Interface chemistry of a minibinder for pyridoxine 5'-phosphate synthase

The binder covers a mostly helical surface of bacterial pyridoxine 5'-phosphate synthase, where exposed leucine, methionine and isoleucine side chains lie among charged residues and stretches of loop. The binder has 69 residues and lays two helices across this patch.

Target sequence: MSTKLGVNVDHIATIREARKGKEPDPVAAAMIAELAGCNGITAHLREDKRHIQDRDIRLLRGTVTTKLNLEMAPTQAMVQFAINRQPDMVTLVPEVHTELSTEDGLNVSAKIDELAKYIMTLRNNDIQVSVFIDAETEQVKAAKKVGANYVEFNTGKYATAFELGSREEVDREISALQDMTVLAHKYGLNVLAGRGLNYRNVEAVAQIDGIDEIIIGHSIVSRAALVGMERAVKEMIEAIRG

Starting binder sequence: GAEDRYFRKRIADLRSQIEQIGIAIELVRLAFGEGRPDVQATLARLRRWRAEVRAQLRATEAEYRRRRS

A model of the two together, with the target as the first chain:
């Protein structure tokens, strides 16, 4: 079965917010992405509202037909927001206090009790929970302990190794993703992957057995600026197939 | 007061949602036209959602008027 594609529309909203305008619209981009064949829509609601706004999530909930994945920091306020908005999935990510997206995965092992409470609350409200983590044994074990349904492995180190042309580092990062996917499955966790993936580097990750879905934002939006969202999404689906 | 600010903010938010849905309808139509059944279904969902938000706006405006009188 071919690995699924989740499209992250954050950077459509980044462009909109650069001028505090109305365009480009992330809800429209999500509809176009679904019509192009993607399997899910991801949007990150930051506490500082740097790109995606509360309004975007409300509208996405009403219009997305594949699945809505809300990325958010693990805070009481965001948990309540998710319960009110009813995404299909929440992905817990580190709190972001800068203009840049987080570069590291959530440190689940450092906050097991707190995260377990949030995850149980979300799951009791019929929301699936993913944790965005580095592909490390300690974090996979912690993801099981806190009751997550999914792990999303941070592919940033793989992507950096690929860009720098370090074959040894690329092989090491792919092996880590493979090994941690096996471990996650042994714990009954489903596996996603995301961060830094593009048309050139995605195939190697997509070929890892057991990764259900790959989440891509920036690369698709960047391509869409040149060829349109429909073509950018179709091209990424083709790249995932290999 | 606080109640007045709540209603004004809520009404502005609902109007913003209506406008955003209208933009999405226009962009989907521009990208795909209206000939494909899946595009037609998507446009129908967007139009239905806009109607729902319009209903919420009307209800909120009516409630605000009642509380001010």
């Amino acid at each position: 079965m071919s690995t699924k594609l989740g499209v992250n529309v954050d950077h459509i909203a980044t462009i909109r917010e650069a001028r505090k305008g109305k365009e480009p619209d992330p809800v429209a981009a999500a509809m176009i992405a679904e019509l192009a064949g993607c399997n899910g829509i991801t949007a990150h609601l930051r506490e500082d509202k740097r790109h995606i706004q509360d309004r975007d999530i409300r509208l996405l909930r009403g219009t997305v037909t594949t699945k809505l994945n809300l990325e958010m920091a693990p805070t009481q306020a965001m948990v309540q927001f998710a319960i009110n908005r009813q995404p299909d999935m929440v992905t817990l990510v580190p709190e972001v206090h800068t203009e840049l997206s987080t570069e590291d995965g959530l440190n689940v092992s450092a906050k097991i009790d707190e995260l377990a409470k949030y995850i149980m609350t979300l799951r009791n409200n019929d929301i699936q929970v993913s944790v965005f983590i580095d592909a490390e044994t300690e974090q996979v074990k912690a993801a099981k302990k806190v009751g997550a349904n999914y792990v999303e492995f941070n592919t940033g180190k793989y992507a950096t190794a690929f860009e720098l042309g370090s074959r040894e580092e690329v092989d090491r990062e792919i092996s880590a993703l493979q090994d941690m996917t096996v471990l996650a499955h042994k714990y009954g966790l489903n596996v996603l992957a995301g961060r830094g993936l593009n048309y050139r580097n995605v195939e190697a990750v997509a070929q890892i057995d057991g990764i259900d879905e790959i989440i891509i934002g920036h690369s698709i939006v960047s391509r869409a600026a040149l060829v349109g969202m429909e073509r950018a999404v179709k091209e990424m689906i083709e790249a995932i197939r290999g | 007061g606080a109640e007045d600010r709540y209603f004004r903010k809520r009404i502005a938010d609902l109007r913003s949602q209506i406008e955003q849905i209208g933009i999405a309808i226009e962009l989907v139509r521009l990208a795909f036209g209206e000939g494909r059944p899946d595009v037609q279904a998507t446009l129908a969902r967007l139009r239905r959602w806009r109607a729902e938000v319009r209903a919420q706006l009307r209800a909120t405006e009516a409630e605000y008027r009642r509380r001010r009188s």

All structures and outcomes here come from computation, and none from experiment. Every mutation is in the binder, and each mutant is compared with the running best, initially the starting design.

Problem. What does p.Arg36Asp, in the loop between the binder's helices, do to the interface?

Solution. The modelled interface deteriorates sharply. Arg36 only grazes target Leu35 and Glu230, yet with aspartate the binder cannot be placed reliably. Repulsion between the new negative charge and target Glu230 is a plausible cause.

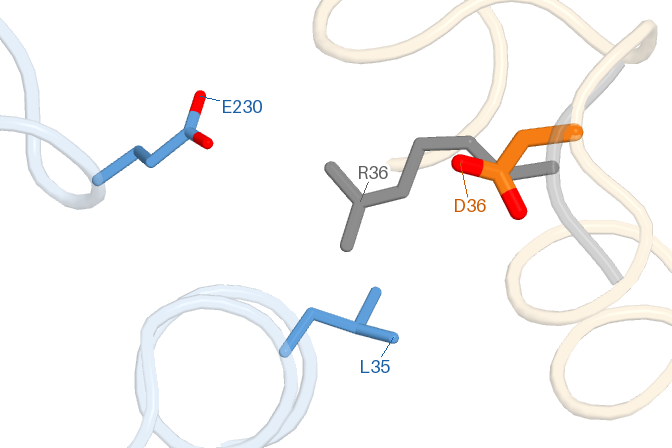
The p.Arg36Asp mutant is laid onto the earlier pose near target Leu35 and Glu230, with the old side chain gray, the new one orange and target residues blue. In every panel, a dashed line is a polar contact in that particular model; the text goes by what most predictions agree on, which may be fewer bonds.

Problem. How does p.Glu19Pro, in the first helix, compare with the running best?

Solution. Predicted affinity is lower. Glu19 rests against target Lys22 and forms a salt bridge with it, whereas the mutant has no dependable pose. Proline cannot pair with lysine and tends to disrupt helices, so either effect may contribute.

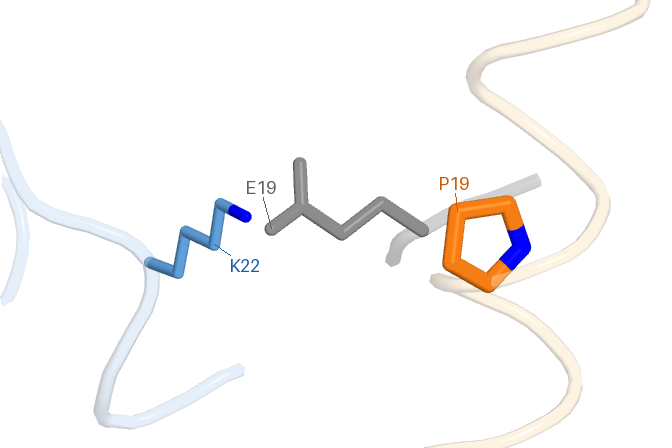
The site of p.Glu19Pro is shown with target Lys22.

Problem. What follows from p.Arg45Gln, in the second helix?

Solution. Computed binding goes down. Arg45 hydrogen-bonds to the backbone of target Thr63 and lies against target Thr65. The mutant's placement is uncertain, but glutamine, shorter and uncharged, may hold this edge of the site less well.

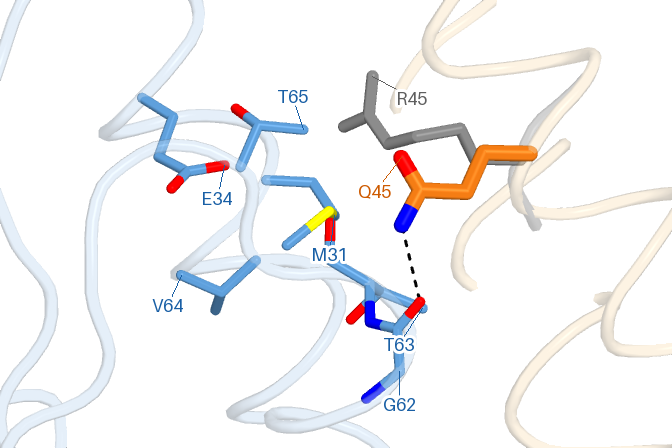
The mutation p.Arg45Gln appears beside target Glu34, Thr63 and Thr65.

Problem. How does p.Gln20Ile/p.Val39Phe, with one mutation in each helix, fare?

Solution. The pair is computed to be unfavorable. Gln20 hydrogen-bonds to target Asp25, Arg55 and Asp56, and binder Val39 touches target Leu35. An isoleucine side chain cannot make those bonds, and phenylalanine may crowd the leucine. No trustworthy pose emerges, and the two effects cannot be separated.

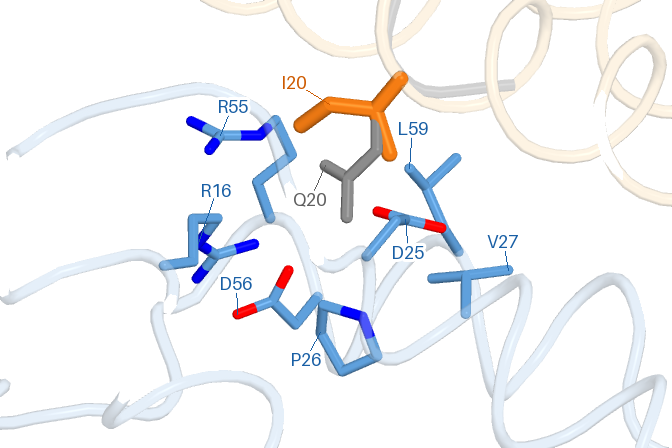
Laid onto the earlier pose, p.Gln20Ile is shown among target Asp25, Arg55, Asp56 and Leu59.

Problem. What is the effect of p.Phe32His, near the end of the first helix?

Solution. The modelled interface deteriorates. Phe32 sits against target Ile32, Leu35 and Glu230, while the histidine mutant lacks a convincing pose. A smaller, more polar ring probably suits the two aliphatic side chains less well.

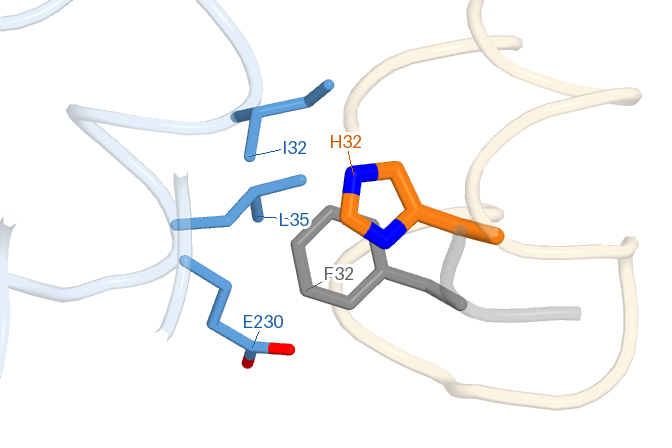
Target Ile32, Leu35 and Glu230 are drawn around p.Phe32His.

Problem. Where does p.Gln20Trp, midway along the first helix, rank?

Solution. Its predicted affinity is lower than that of the running best. Tryptophan is unlikely to reproduce glutamine's hydrogen bonds to target Asp25, Arg55 and Asp56, and may be too bulky. This remains an inference, because the mutant's position on the target is unresolved.

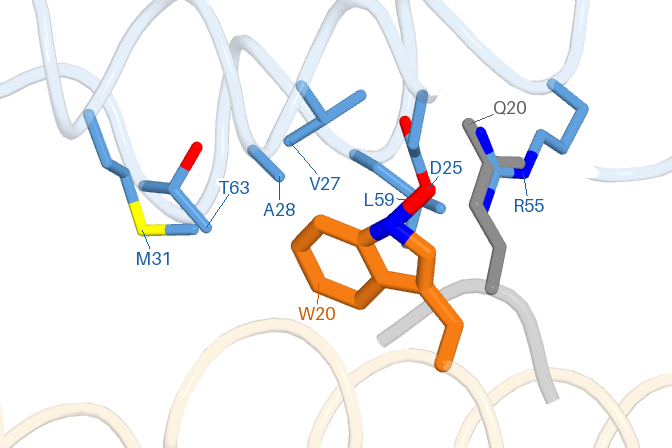
The mutation p.Gln20Trp is shown with target Asp25, Met31, Arg55 and Leu59.

Problem. What happens with p.Gln20Asn/p.Leu46Phe, which alters both helices?

Solution. Computed binding goes down, and no reliable pose results. Asparagine keeps the amide of binder Gln20 but may fall short of its polar partners. Binder Leu46 fits against target Met31 and Thr63, where phenylalanine could be too large. Either mutation may be responsible.

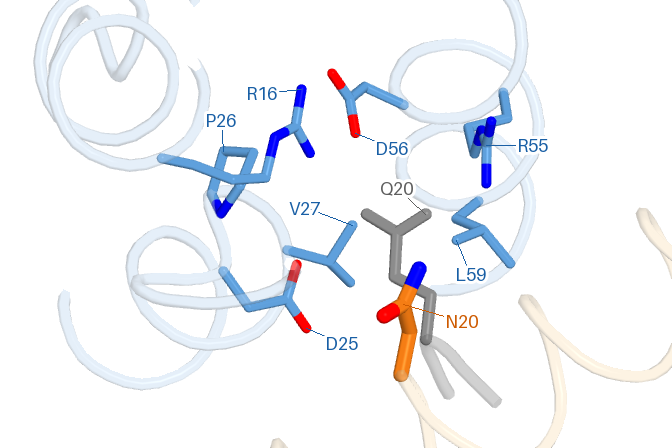
Target Asp25, Arg55 and Asp56 are shown around p.Gln20Asn.

Problem. How does the design respond to p.Trp49Met, in the second helix?

Solution. The modelled interface improves greatly, and this mutant becomes the running best. Met49 keeps tryptophan's contacts with target Leu59, Gly62 and Thr63 and also reaches target Arg58. Binder Gln17 and Gln56 gain hydrogen bonds to that arginine, and binder Ile23 now meets target Glu23. The slimmer, flexible methionine may let both helices settle more closely.

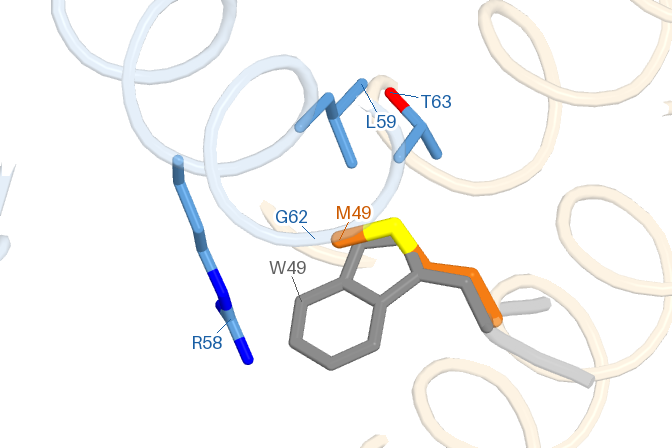
The mutation p.Trp49Met is shown with target Arg58, Leu59, Gly62 and Thr63.

Problem. What does p.Ile21Leu, in the first helix, do to predicted affinity?

Solution. Predicted affinity is higher, and Leu21 joins Met49 in the running best. Both isomers touch target Leu59, so the contacts alone do not explain the gain. Leucine's shape or its greater preference for helices may help.

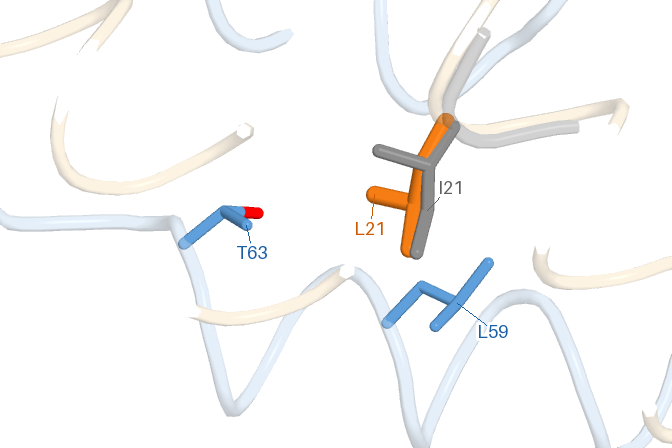
The site of p.Ile21Leu appears with target Leu59 and Thr63.

Problem. How does p.Asp38Leu, at the start of the second helix, compare?

Solution. Computed binding is essentially unchanged, and the running best keeps Asp38. Aspartate lies against target Leu35, whereas leucine only brushes it. The added hydrophobic surface probably stays too exposed to contribute.

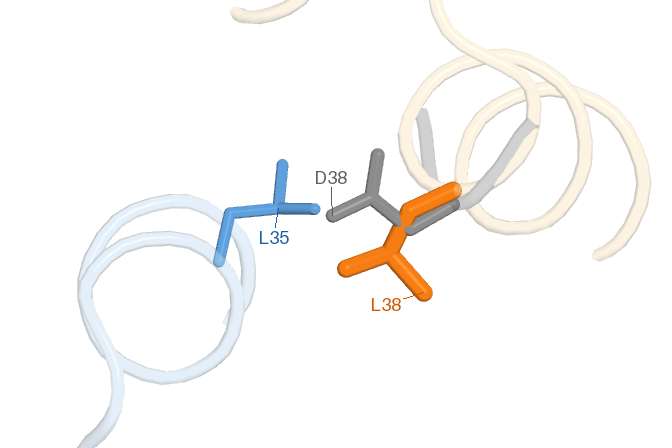
Target Leu35 is drawn next to p.Asp38Leu.

Problem. What comes of p.Gln20Ile/p.Phe32Trp, both in the first helix?

Solution. The combination is computed to be strongly unfavorable. Ile20 touches target Lys22 and Asp25 but loses glutamine's hydrogen bonds. Binder Trp32 keeps phenylalanine's contacts and adds a hydrogen bond to target Glu230, while target Leu35 trades binder Val39 for Val28. The lost polar network is the likelier cause, given the other mutants at binder position 20, though this pair cannot prove it.

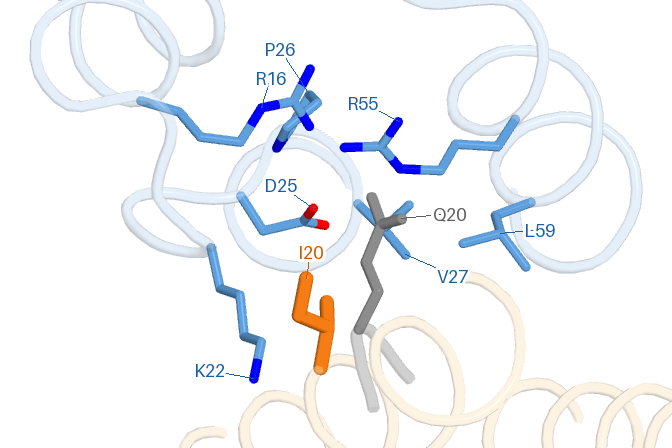
The mutation p.Gln20Ile is shown near target Lys22, Asp25, Arg55 and Leu59.

Problem. How does p.Leu21Asn/p.Glu52Asp, spanning both helices, fare?

Solution. Predicted affinity is much lower. Asn21 gives up leucine's contact with target Leu59, and binder Gln17 loses its hold on target Arg55, Arg58 and Leu59. Neither acid at binder position 52 makes a lasting target contact here. Losing the hydrophobic leucine plausibly loosens the region, although the mutations are not tested apart.

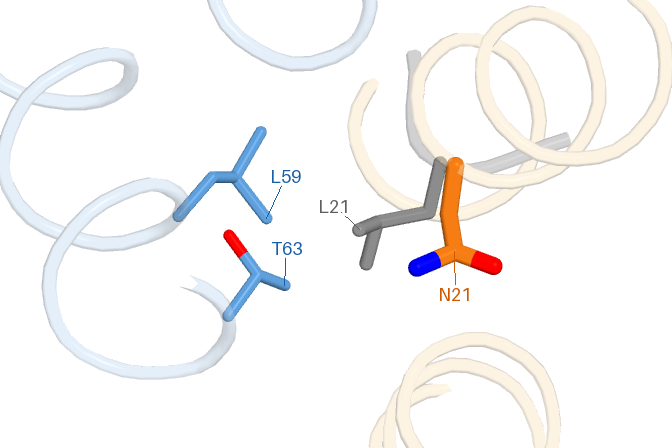
Target Leu59 and Thr63 are shown with p.Leu21Asn.

Problem. What is the result of p.Leu46Val, in the second helix?

Solution. The modelled interface deteriorates. Valine still touches target Met31 and Thr63, but binder Met49 loses contact with that threonine. A shorter, beta-branched side chain may fill the space less well and shift its neighbor.

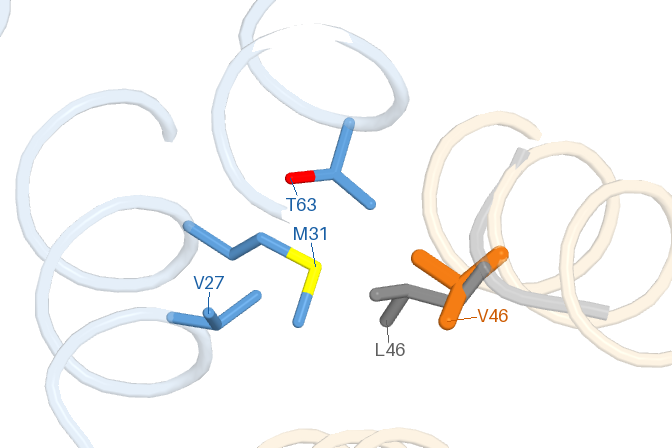
The mutation p.Leu46Val appears with target Val27, Met31 and Thr63.

Problem. What does p.Arg45His/p.Met49Ile do on neighboring turns of the second helix?

Solution. Computed binding goes down. His45 preserves the hydrogen bond to the backbone of target Thr63, but binder Ile49 touches only that threonine, giving up target Arg58, Leu59 and Gly62. Binder Gln17 also loses target Arg55 and Arg58. New contacts, including a salt bridge from binder Arg36 to target Glu230, apparently do not compensate. The losses point toward the isoleucine without clearing the histidine.

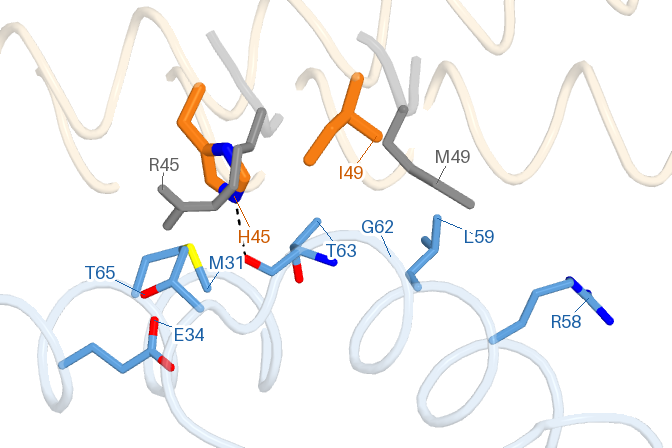
The pair p.Arg45His/p.Met49Ile is shown with target Arg58, Leu59, Gly62, Thr63 and Thr65.

Problem. How does p.Phe32Arg, in the first helix, affect the design?

Solution. It is computed to be unfavorable. Arginine forms a salt bridge with target Glu230 but abandons target Ile32 and Leu35. As with histidine at this position, the result suggests that covering those hydrophobic residues matters more than offering the glutamate a polar partner.

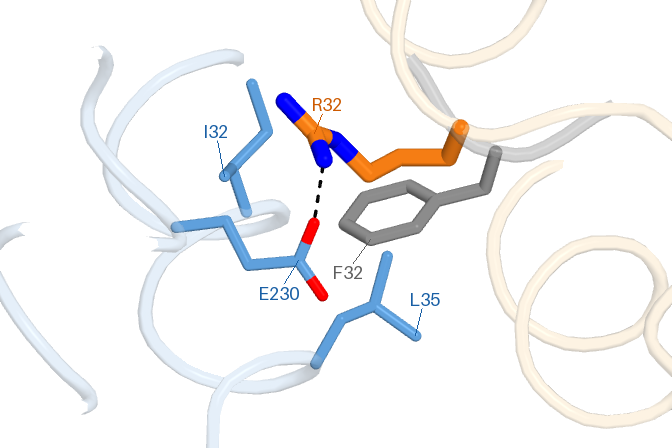
Target Ile32, Leu35 and Glu230 are shown beside p.Phe32Arg.

Problem. What happens with p.Glu26Arg/p.Gln56Asp, in the first and second helices respectively?

Solution. Computed binding goes up, and both mutations enter the running best. Binder Asp56 replaces glutamine's hydrogen bond to target Arg58 with a salt bridge, and binder Glu52 gains a bridge to the same arginine. Binder position 26 has no persistent target contact before or after. Charge pairing is the likely explanation, but an indirect contribution from Arg26 cannot be excluded.

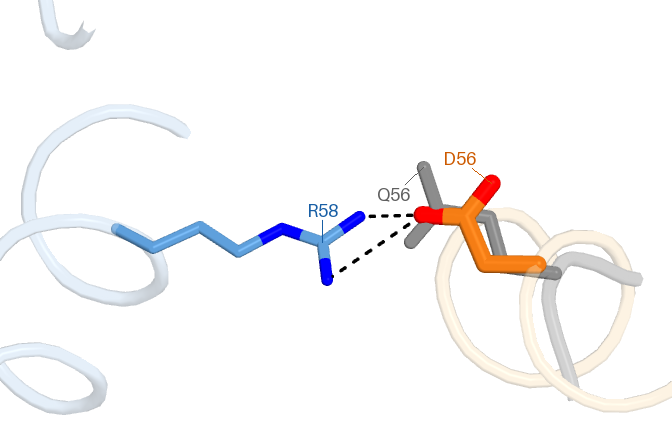
The mutation p.Gln56Asp is shown with target Arg58.

The best design overall is p.Ile21Leu/p.Glu26Arg/p.Trp49Met/p.Gln56Asp. Its predicted affinity is far higher than that of the starting design, and its interface is modelled with confidence.

Its sequence: GAEDRYFRKRIADLRSQIEQLGIAIRLVRLAFGEGRPDVQATLARLRRMRAEVRADLRATEAEYRRRRS

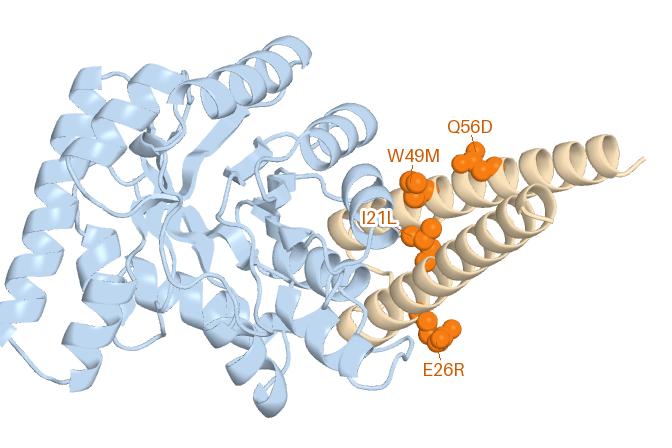
The whole complex is shown with the target pale blue, the binder pale orange and the side chains that differ from the start as orange spheres.

Against this target, the predictions favor a fitted hydrophobic center with polar partners around it. On the binder, that means leucine at 21 against target Leu59, flexible methionine at 49 across target Arg58, Leu59, Gly62 and Thr63, leucine at 46 against target Met31, and phenylalanine at 32 over target Ile32 and Leu35. The favored polar residues are binder Gln20 for target Asp25, Arg55 and Asp56, binder Glu19 for target Lys22, and binder Arg45 for target Glu34 and the Thr63 backbone. Target Arg58 appears well served by binder Gln17 together with acids at 52 and 56.

The predictions disfavor proline at binder position 19, tryptophan at 20 or 49, histidine or arginine at 32, aspartate at 36, glutamine at 45 and valine at 46. Paired mutations also caution, less firmly, against isoleucine or asparagine at 20, asparagine at 21 and isoleucine at 49.